A single tryptophan, the only one in the chain, sits on a helix at the binding site considered here, among neighbouring helices, strands and loops. The target is cytokinin riboside 5'-monophosphate phosphoribohydrolase from Mesangiospermae, possibly one domain of it, and the binder is a nanobody. Every complex is a model, and every binding outcome is computed from such models rather than measured.

Target sequence: MARQADAFIALPGGYGTLEELLEVITWAQLGIHDKPVGLLNVDGYYNSLLSFIDKAVDEGFIAPSARHIIVSAQNAQELLSKLEV

Starting nanobody: QVQLQESGGGLVQPGGSLRLSCTASESPERILVMGWYRQISGKERELVARIFFEDGPTDYSDSVKGRFTITRDNTKNTVYLQMNSLKRGDTAVYYCNAYLGYRLRLRQIWGQGTQVTVSS

Predicted complex (target, then binder):
């Protein structure tokens, strides 16, 4: 599954999107894939999620290196540019 | 499954124009962005132009800005690259490229490549 994709991108969505996003992040942590994981943060939709993740890093539940698995941008054009680097 | 059908290209004199087209076959996967990359002999493949299907933004490399224009057909999975004021440095193989999405997964596909030769 993960090795057949060039990247992963989460558009604004609900629980199903979040489930899949967290799954592919966890796969990256485990070394199952090395593909970029992007978060399309239109109108700040994911700001609270990103803040929560930062808090989890501060409290030691997420390693600082794992925080960098996710890249985000406010539009698809900018996000895709970040993922290609 | 999804295939990119390319057309256009050929030999043209400096200052001339060419139009490339690329059509993606029908698929349950959604096209997010389509465009062209080119490979100049002895160099790595580089972005030329691309257009995002949902909202229409375009990216151009600095070397083609003002000379090349990418457009899409609103009713088809087809993009066009209008190449004006061609220079000898534009000689390359031009590859149509698309990013296809399914759920969270994003993958690239490539066309077979179209030779563009600018020579006097």

Numbering runs sequentially along each chain, not by an antibody scheme. Target residues are marked as such, and all others belong to the binder. Each trial is compared with the incumbent, the best design so far.

At the start, CDR3 pairs its backbone with target A7 and I9 through L106 and L104, while R103 forms a salt bridge with target E20. In CDR2, F52 rests against the helix carrying target A76, Q77 and L80.

## Trial 1: positions 50, 99 and 103

R50I in CDR2, with Y99Q and R103Y in CDR3, gives a large predicted loss. R50 and Y99 both touch target L80 and bond to target E84, while R103 pairs with target E20. The variant has no reliable pose, perhaps because two salt bridges become impossible at once.

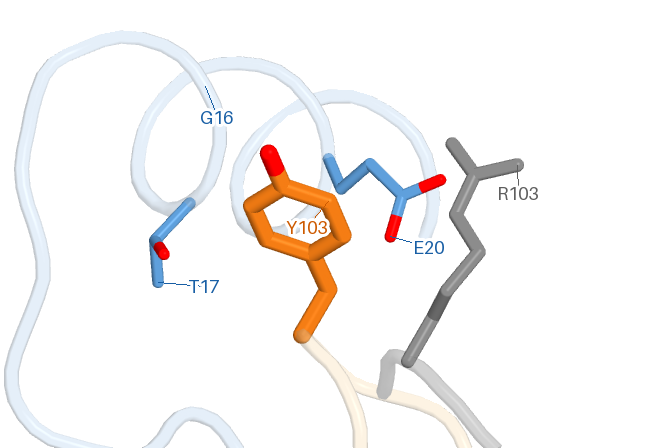
R103Y near target G16, T17 and E20, with the old side chain gray, the new one orange and target residues blue. Here and below, any dashes link polar atoms that lie close in one sampled model; the text goes by what most predictions agree on, which may be fewer bonds.

## Trial 2: positions 52, 57 and 107

F52Q and P57L in CDR2, with R107W in CDR3, come out ahead in the prediction. Q52 gives up the phenyl ring's contact with target L80 but hydrogen-bonds to the backbone of target A76 and Q77. L57, which unlike proline has a backbone NH, bonds to target Q77. W107 lies against target R3 and Q4, where arginine made only glancing contact.

The pose shifts, bringing R30 and L32 onto target L11 and breaking the bonds to target E84, so credit cannot be divided. All three replacements carry forward.

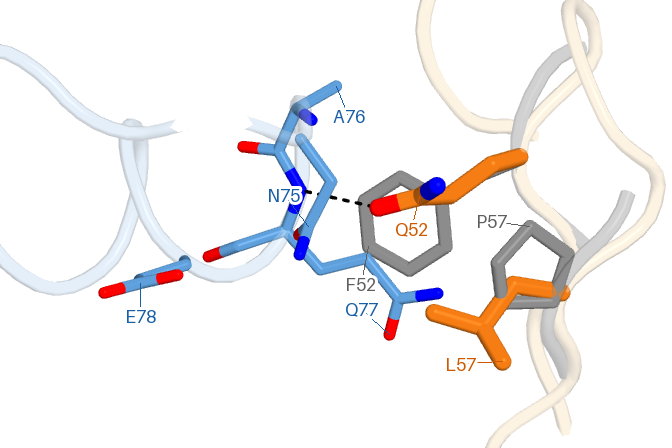
F52Q and P57L near target N75, A76, Q77 and E78, with the old binder laid onto the new pose.

## Trial 3: positions 52, 104 and 108

The calculation strongly disfavors Q52Y in CDR2 combined with L104M and Q108S in CDR3. Y52 still touches target A76 and Q77 but drops the hydrogen bonds to their backbone. M104 keeps leucine's contacts, and S108 adds bonds to target D6. Elsewhere, L32, V33 and R50 lose contacts, but nothing clearly explains so large a loss.

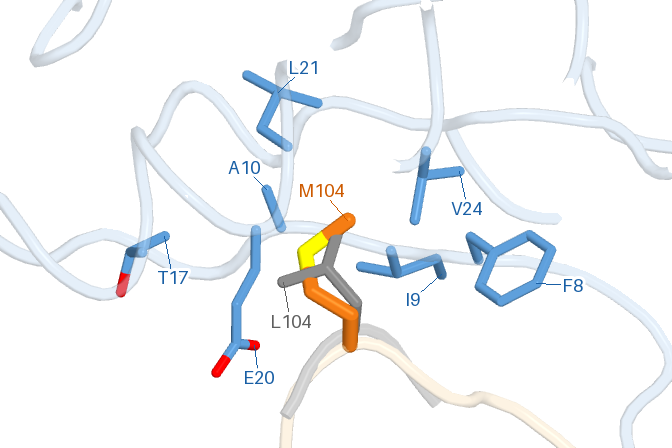
L104M among target F8, I9, A10, E20 and L21.

## Trial 4: positions 50, 103 and 106

For R50V in CDR2 with R103H and L106A in CDR3, the predicted effect is strongly negative. The incumbent's R50 bonds to target Q77, R103 only grazes target E20, and L106 covers target A5, I9 and L80. No dependable complex emerges. Alanine may leave that hydrophobic patch underfilled, though its effect is not isolated.

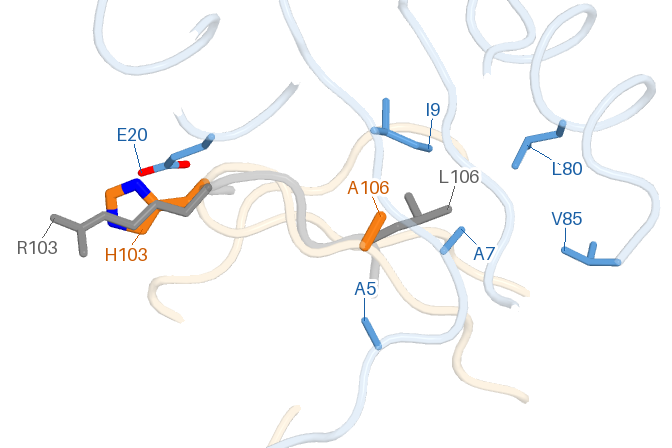
L106A and R103H near target A5, I9, E20 and L80.

## Trial 5: positions 52, 54 and 107

Q52Y and E54D in CDR2, with W107R in CDR3, come out behind in the prediction. Y52 again lacks glutamine's hydrogen bonds, while D54 trades target V42 for target N75 and A76, bonding to the latter's backbone. The pose shifts, and R107 finds no steady partner. Losing tryptophan's broad contact with target R3 and Q4 is a plausible cost.

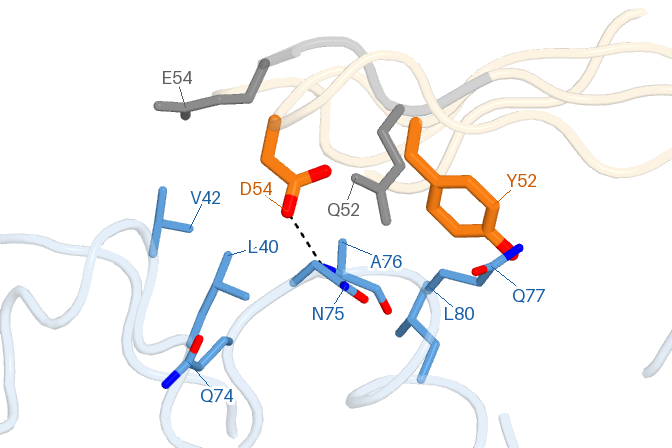
Q52Y and E54D near target V42, N75, A76 and Q77.

## Trial 6: position 33

V33K alone, in CDR1, produces a large predicted loss. Valine sits against target Q77 and L80, whereas the lysine variant cannot be placed with confidence. A long, charged side chain probably fits poorly beside this partly hydrophobic helix face.

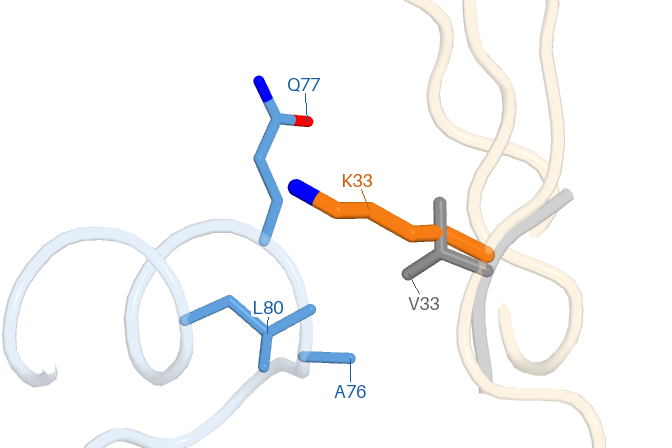
V33K beside target A76, Q77 and L80.

## Trial 7: position 101

G101A alone, in CDR3, is favored by the calculation. Glycine scarcely reaches target L11, but alanine's methyl group settles against it. R105 also gains target F8, while L32 leaves target L11 and L104 leaves target F8. The added nonpolar contact, and possibly a stiffer loop, may explain the gain. A101 joins the incumbent.

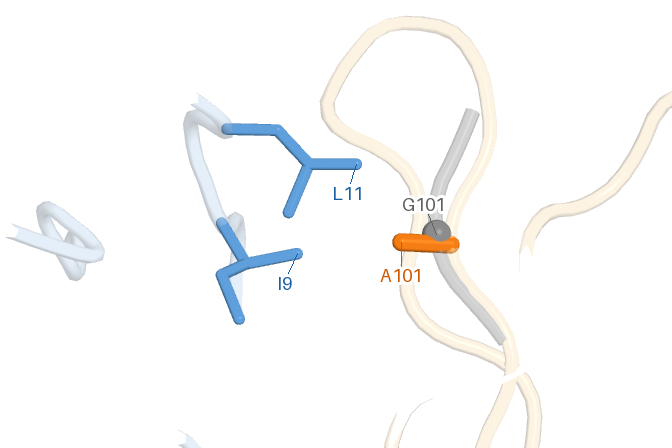
G101A beside target I9 and L11.

## Trial 8: positions 59, 103 and 106

D59A in CDR2, with R103G and L106R in CDR3, falls far behind in the prediction. D59 hardly meets target Q77, but R103 now forms a salt bridge with target E20, and L106 covers nonpolar target residues. The pose becomes uncertain, plausibly because one charge is removed from its partner and another is introduced at a hydrophobic patch.

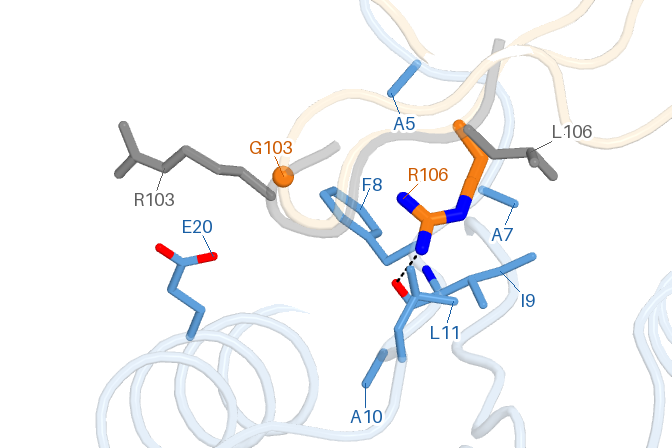
L106R and R103G near target A5, A7, I9 and E20.

## Trial 9: positions 57, 101 and 107

Restoring starting residues through L57P in CDR2 and A101G and W107R in CDR3 brings a large predicted loss. The outgoing residues supply a backbone bond to target Q77 and contacts with target L11, R3 and Q4. No trustworthy pose remains, which supports their joint value without ranking them.

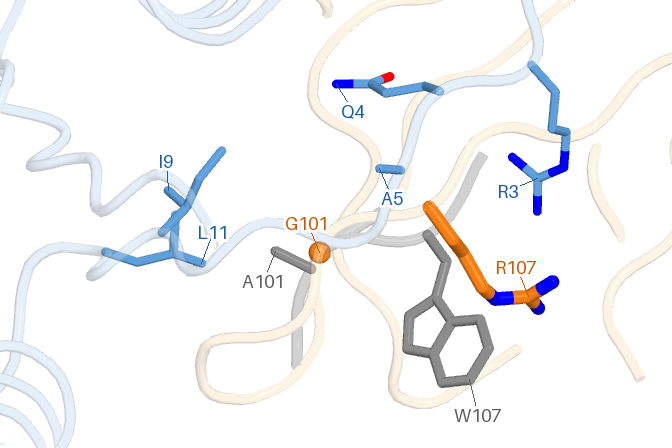
W107R and A101G near target R3, Q4 and L11.

## Trial 10: positions 52, 58 and 105

Q52L and T58N in CDR2, with R105S in CDR3, are heavily disfavored by the calculation. L52 touches target N75 and Q77, but its side chain cannot reproduce glutamine's hydrogen bonds. N58 loses threonine's faint contact, and S105 bonds to target Q4 but leaves target F8. L57 also loses its bond to target Q77, so the cost may be spread across both loops.

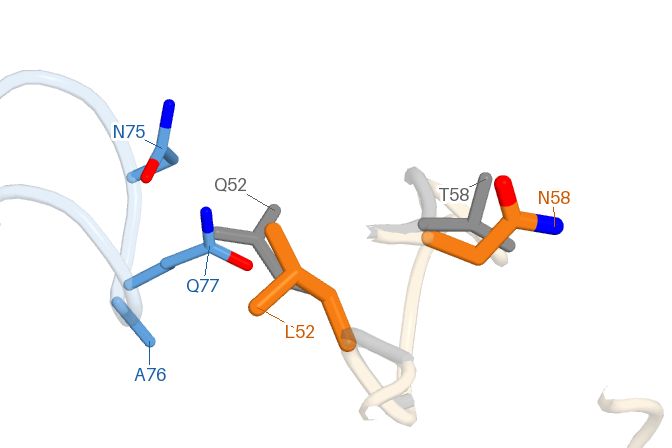
Q52L and T58N near target N75, A76 and Q77.

## Trial 11: positions 52, 106 and 108

Q52Y in CDR2, with L106I and Q108E in CDR3, yields a predicted gain. Y52 gives up glutamine's hydrogen bonds but reaches target L80. I106, with a branched shape well suited to strands, keeps the backbone bond to target A5 and exchanges target L80 for target A7 and V85. E108 adds a salt bridge to its backbone pairing with target R3. Nearby, L32 gains target I9 and L80 as V33 withdraws from the helix.

All three carry forward. Because Q52Y also appears in two losing trials, the gain may depend on its CDR3 companions.

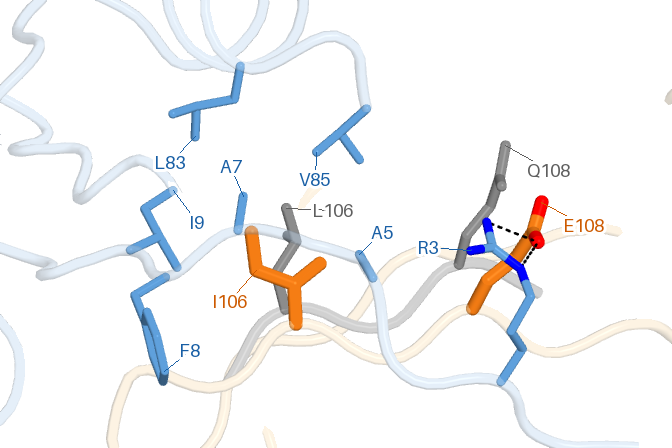
L106I and Q108E near target R3, A5, A7, I9 and V85.

## Trial 12: positions 55, 58 and 103

The predicted effect of D55Y and T58D in CDR2, with R103K in CDR3, is strongly negative. Y55 improves on aspartate's slight contact, reaching target L40 and V42 and pairing with the backbone of target A76, while D58 has no stable partner. K103 keeps the positive charge but loses the salt bridge to target E20, and Y52 leaves target L80. These losses may outweigh the new contacts.

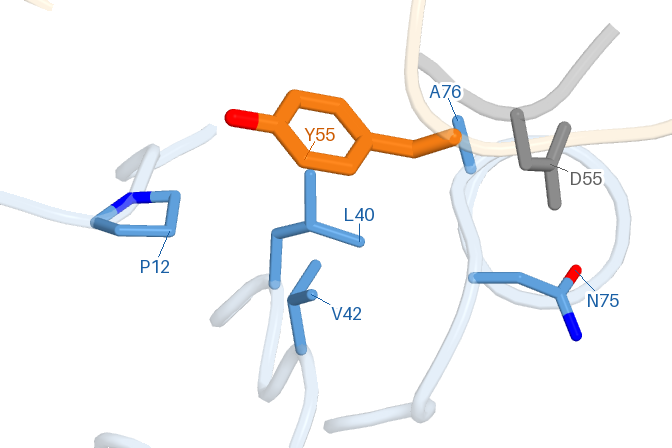
D55Y near target L40, V42, N75 and A76.

## Trial 13: positions 58, 103 and 104

T58V in CDR2, with R103Y and L104K in CDR3, ends far behind in the prediction. T58 makes little contact, but R103 pairs with target E20, and L104 nestles among target I9, A10, E20 and L21. The model settles on no convincing arrangement. Losing the salt bridge and burying a lysine are both plausible causes.

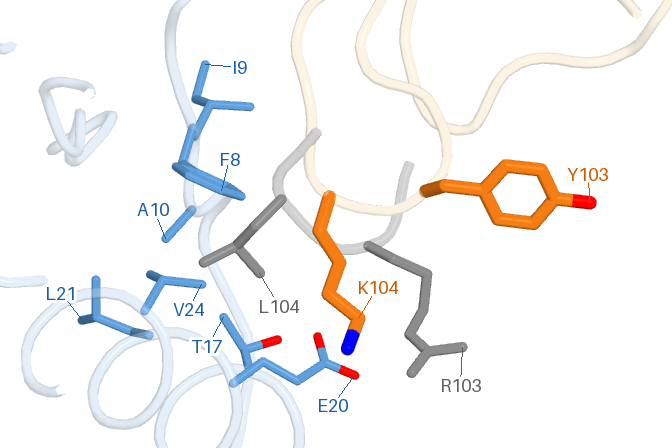
L104K and R103Y near target I9, A10, E20 and L21.

## Trial 14: positions 30, 106 and 109

A large predicted loss follows R30Y in CDR1 with I106Q and I109L in CDR3. Y30 and L109 preserve the contacts with target L11 and A2, respectively. Q106 keeps its backbone pairing and gains a bond to the backbone of target I9, but its side chain leaves target A5, A7 and V85. A polar amide seems a poor substitute here, although the replacements are not tested separately.

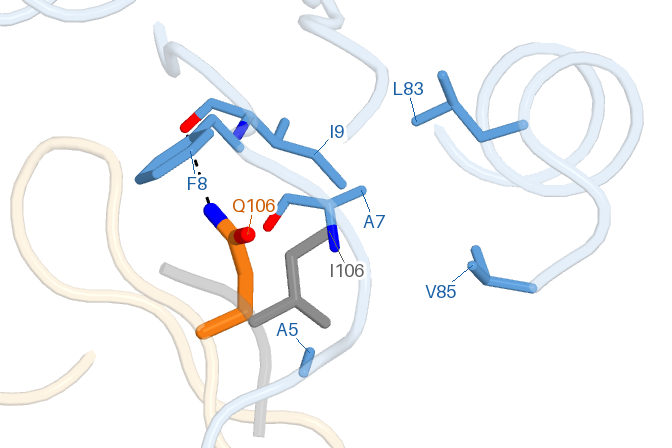
I106Q among target A5, A7, F8, I9 and V85.

## Trial 15: positions 33, 57 and 108

V33I in CDR1, L57G in CDR2 and E108R in CDR3 are together strongly disfavored by the calculation. V33 only brushes target L80, L57 leans on target Q77, and E108 pairs with target R3. The variant's placement is unresolved. Glycine removes a contacting side chain, and the charge reversal would be expected to repel target R3.

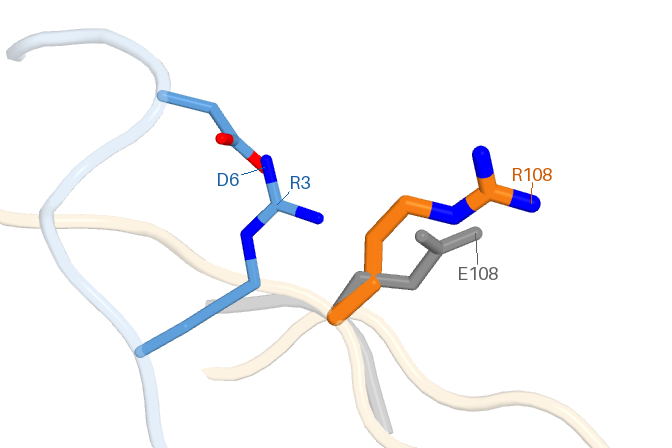
E108R near target R3 and D6.

## Trial 16: position 103

R103T alone, in CDR3, has a strongly negative predicted effect. Threonine still touches target E20 and hydrogen-bonds to it, but the salt bridge is gone. L32 also loses target I9 and L80, and I106 loses target A7. A short, neutral side chain apparently cannot replace arginine's reach and charge.

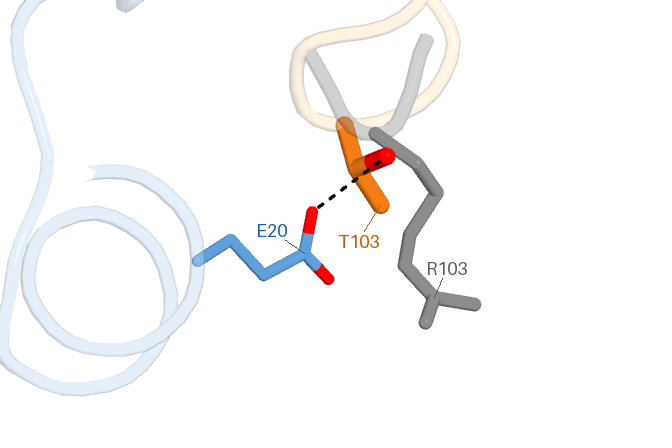
R103T beside target E20.

## Trial 17: positions 52, 58 and 109

Y52K and T58S in CDR2, with I109V in CDR3, come out well behind in the prediction, by a large margin. Y52 covers target A76, Q77 and L80, T58 skims target Q77, and I109 touches target A2. With no credible pose, the cause is uncertain, though exchanging a ring for a charged chain is the most drastic change.

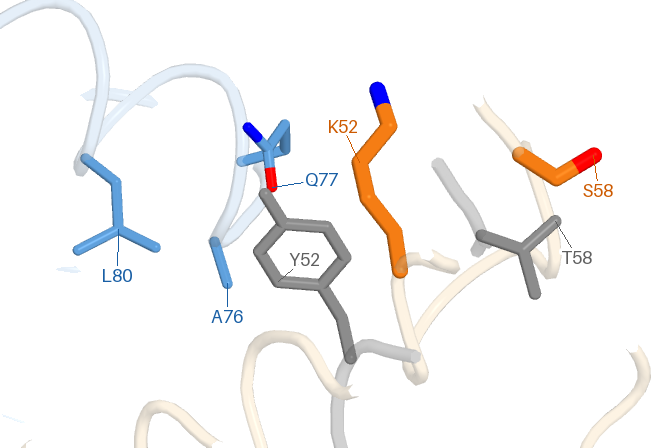
Y52K and T58S near target A76, Q77 and L80.

## Trial 18: position 105

R105K alone, in CDR3, is essentially neutral in the prediction. Lysine keeps arginine's contact with target F8 and also touches target Q4, suggesting that either long, basic side chain serves. The incumbent retains R105.

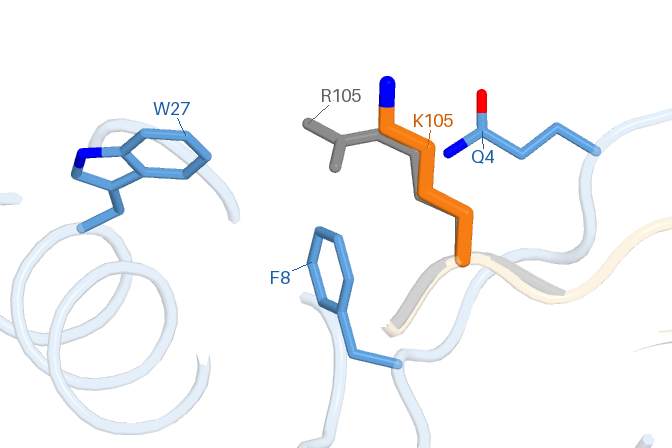
R105K near target Q4, F8 and W27.

## Trial 19: positions 54, 104 and 107

E54N in CDR2, with L104V and W107Y in CDR3, results in a large predicted loss. N54 loosens the contact with target V42, while Y107 still lies against target R3 and Q4. V104 keeps its backbone bond to target I9 but shifts its side-chain contact from that residue to target F8 and V24. I106 loses target A7 and V85, hinting at a less snug CDR3 without identifying the replacement responsible.

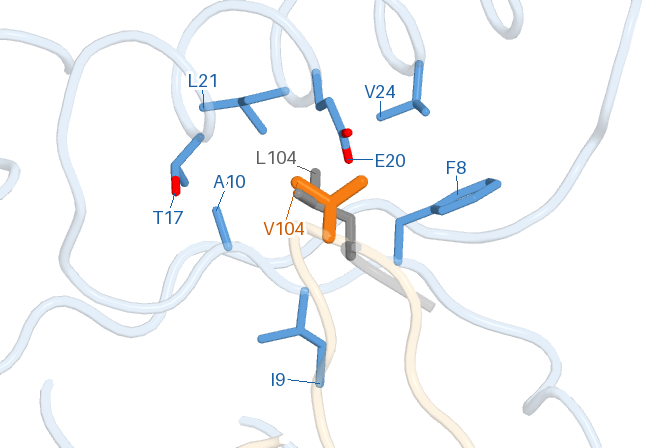
L104V among target F8, I9, A10, E20, L21 and V24.

## What the target wants from a binder

The best design is that of trial 11, which differs from the start by F52Y, P57L, G101A, L106I, R107W and Q108E. It comes out far ahead of the start in the prediction, with a confidently modelled interface.

Final nanobody: QVQLQESGGGLVQPGGSLRLSCTASESPERILVMGWYRQISGKERELVARIYFEDGLTDYSDSVKGRFTITRDNTKNTVYLQMNSLKRGDTAVYYCNAYLAYRLRIWEIWGQGTQVTVSS

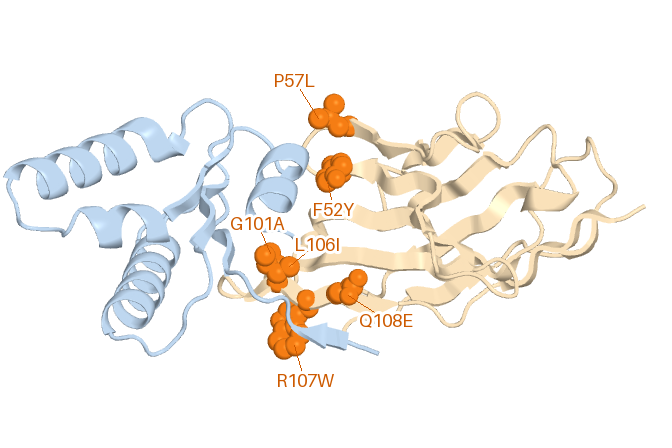
The whole final complex, with the target pale blue, the binder pale orange and side chains that differ from the start as orange spheres.

The predictions favor a CDR3 that runs along the target's N-terminal segment, with the backbones of L104, I106 and E108 bonded to target I9, A5 and R3. They favor leucine at 104 and a branched hydrophobe at 106, flanked by arginine at 103 for target E20 and glutamate at 108 for target R3. Tryptophan at 107 covers target R3 and Q4, alanine at 101 meets target L11, and either arginine or lysine at 105 lies against target F8. On the helix bearing target Q77 and L80, the favored combination is tyrosine at 52 and leucine at 57, supported by L32 and a hydrogen bond from D59.

Single replacements give the firmest evidence: alanine over glycine at 101, arginine over threonine at 103, and valine over lysine at 33. Combined replacements argue more tentatively against shrinking 104 or 106, making either polar, or placing a positive charge at 52 or 108. New hydrogen bonds are not enough for a predicted gain when hydrophobic contacts or the salt bridge to target E20 are lost alongside them.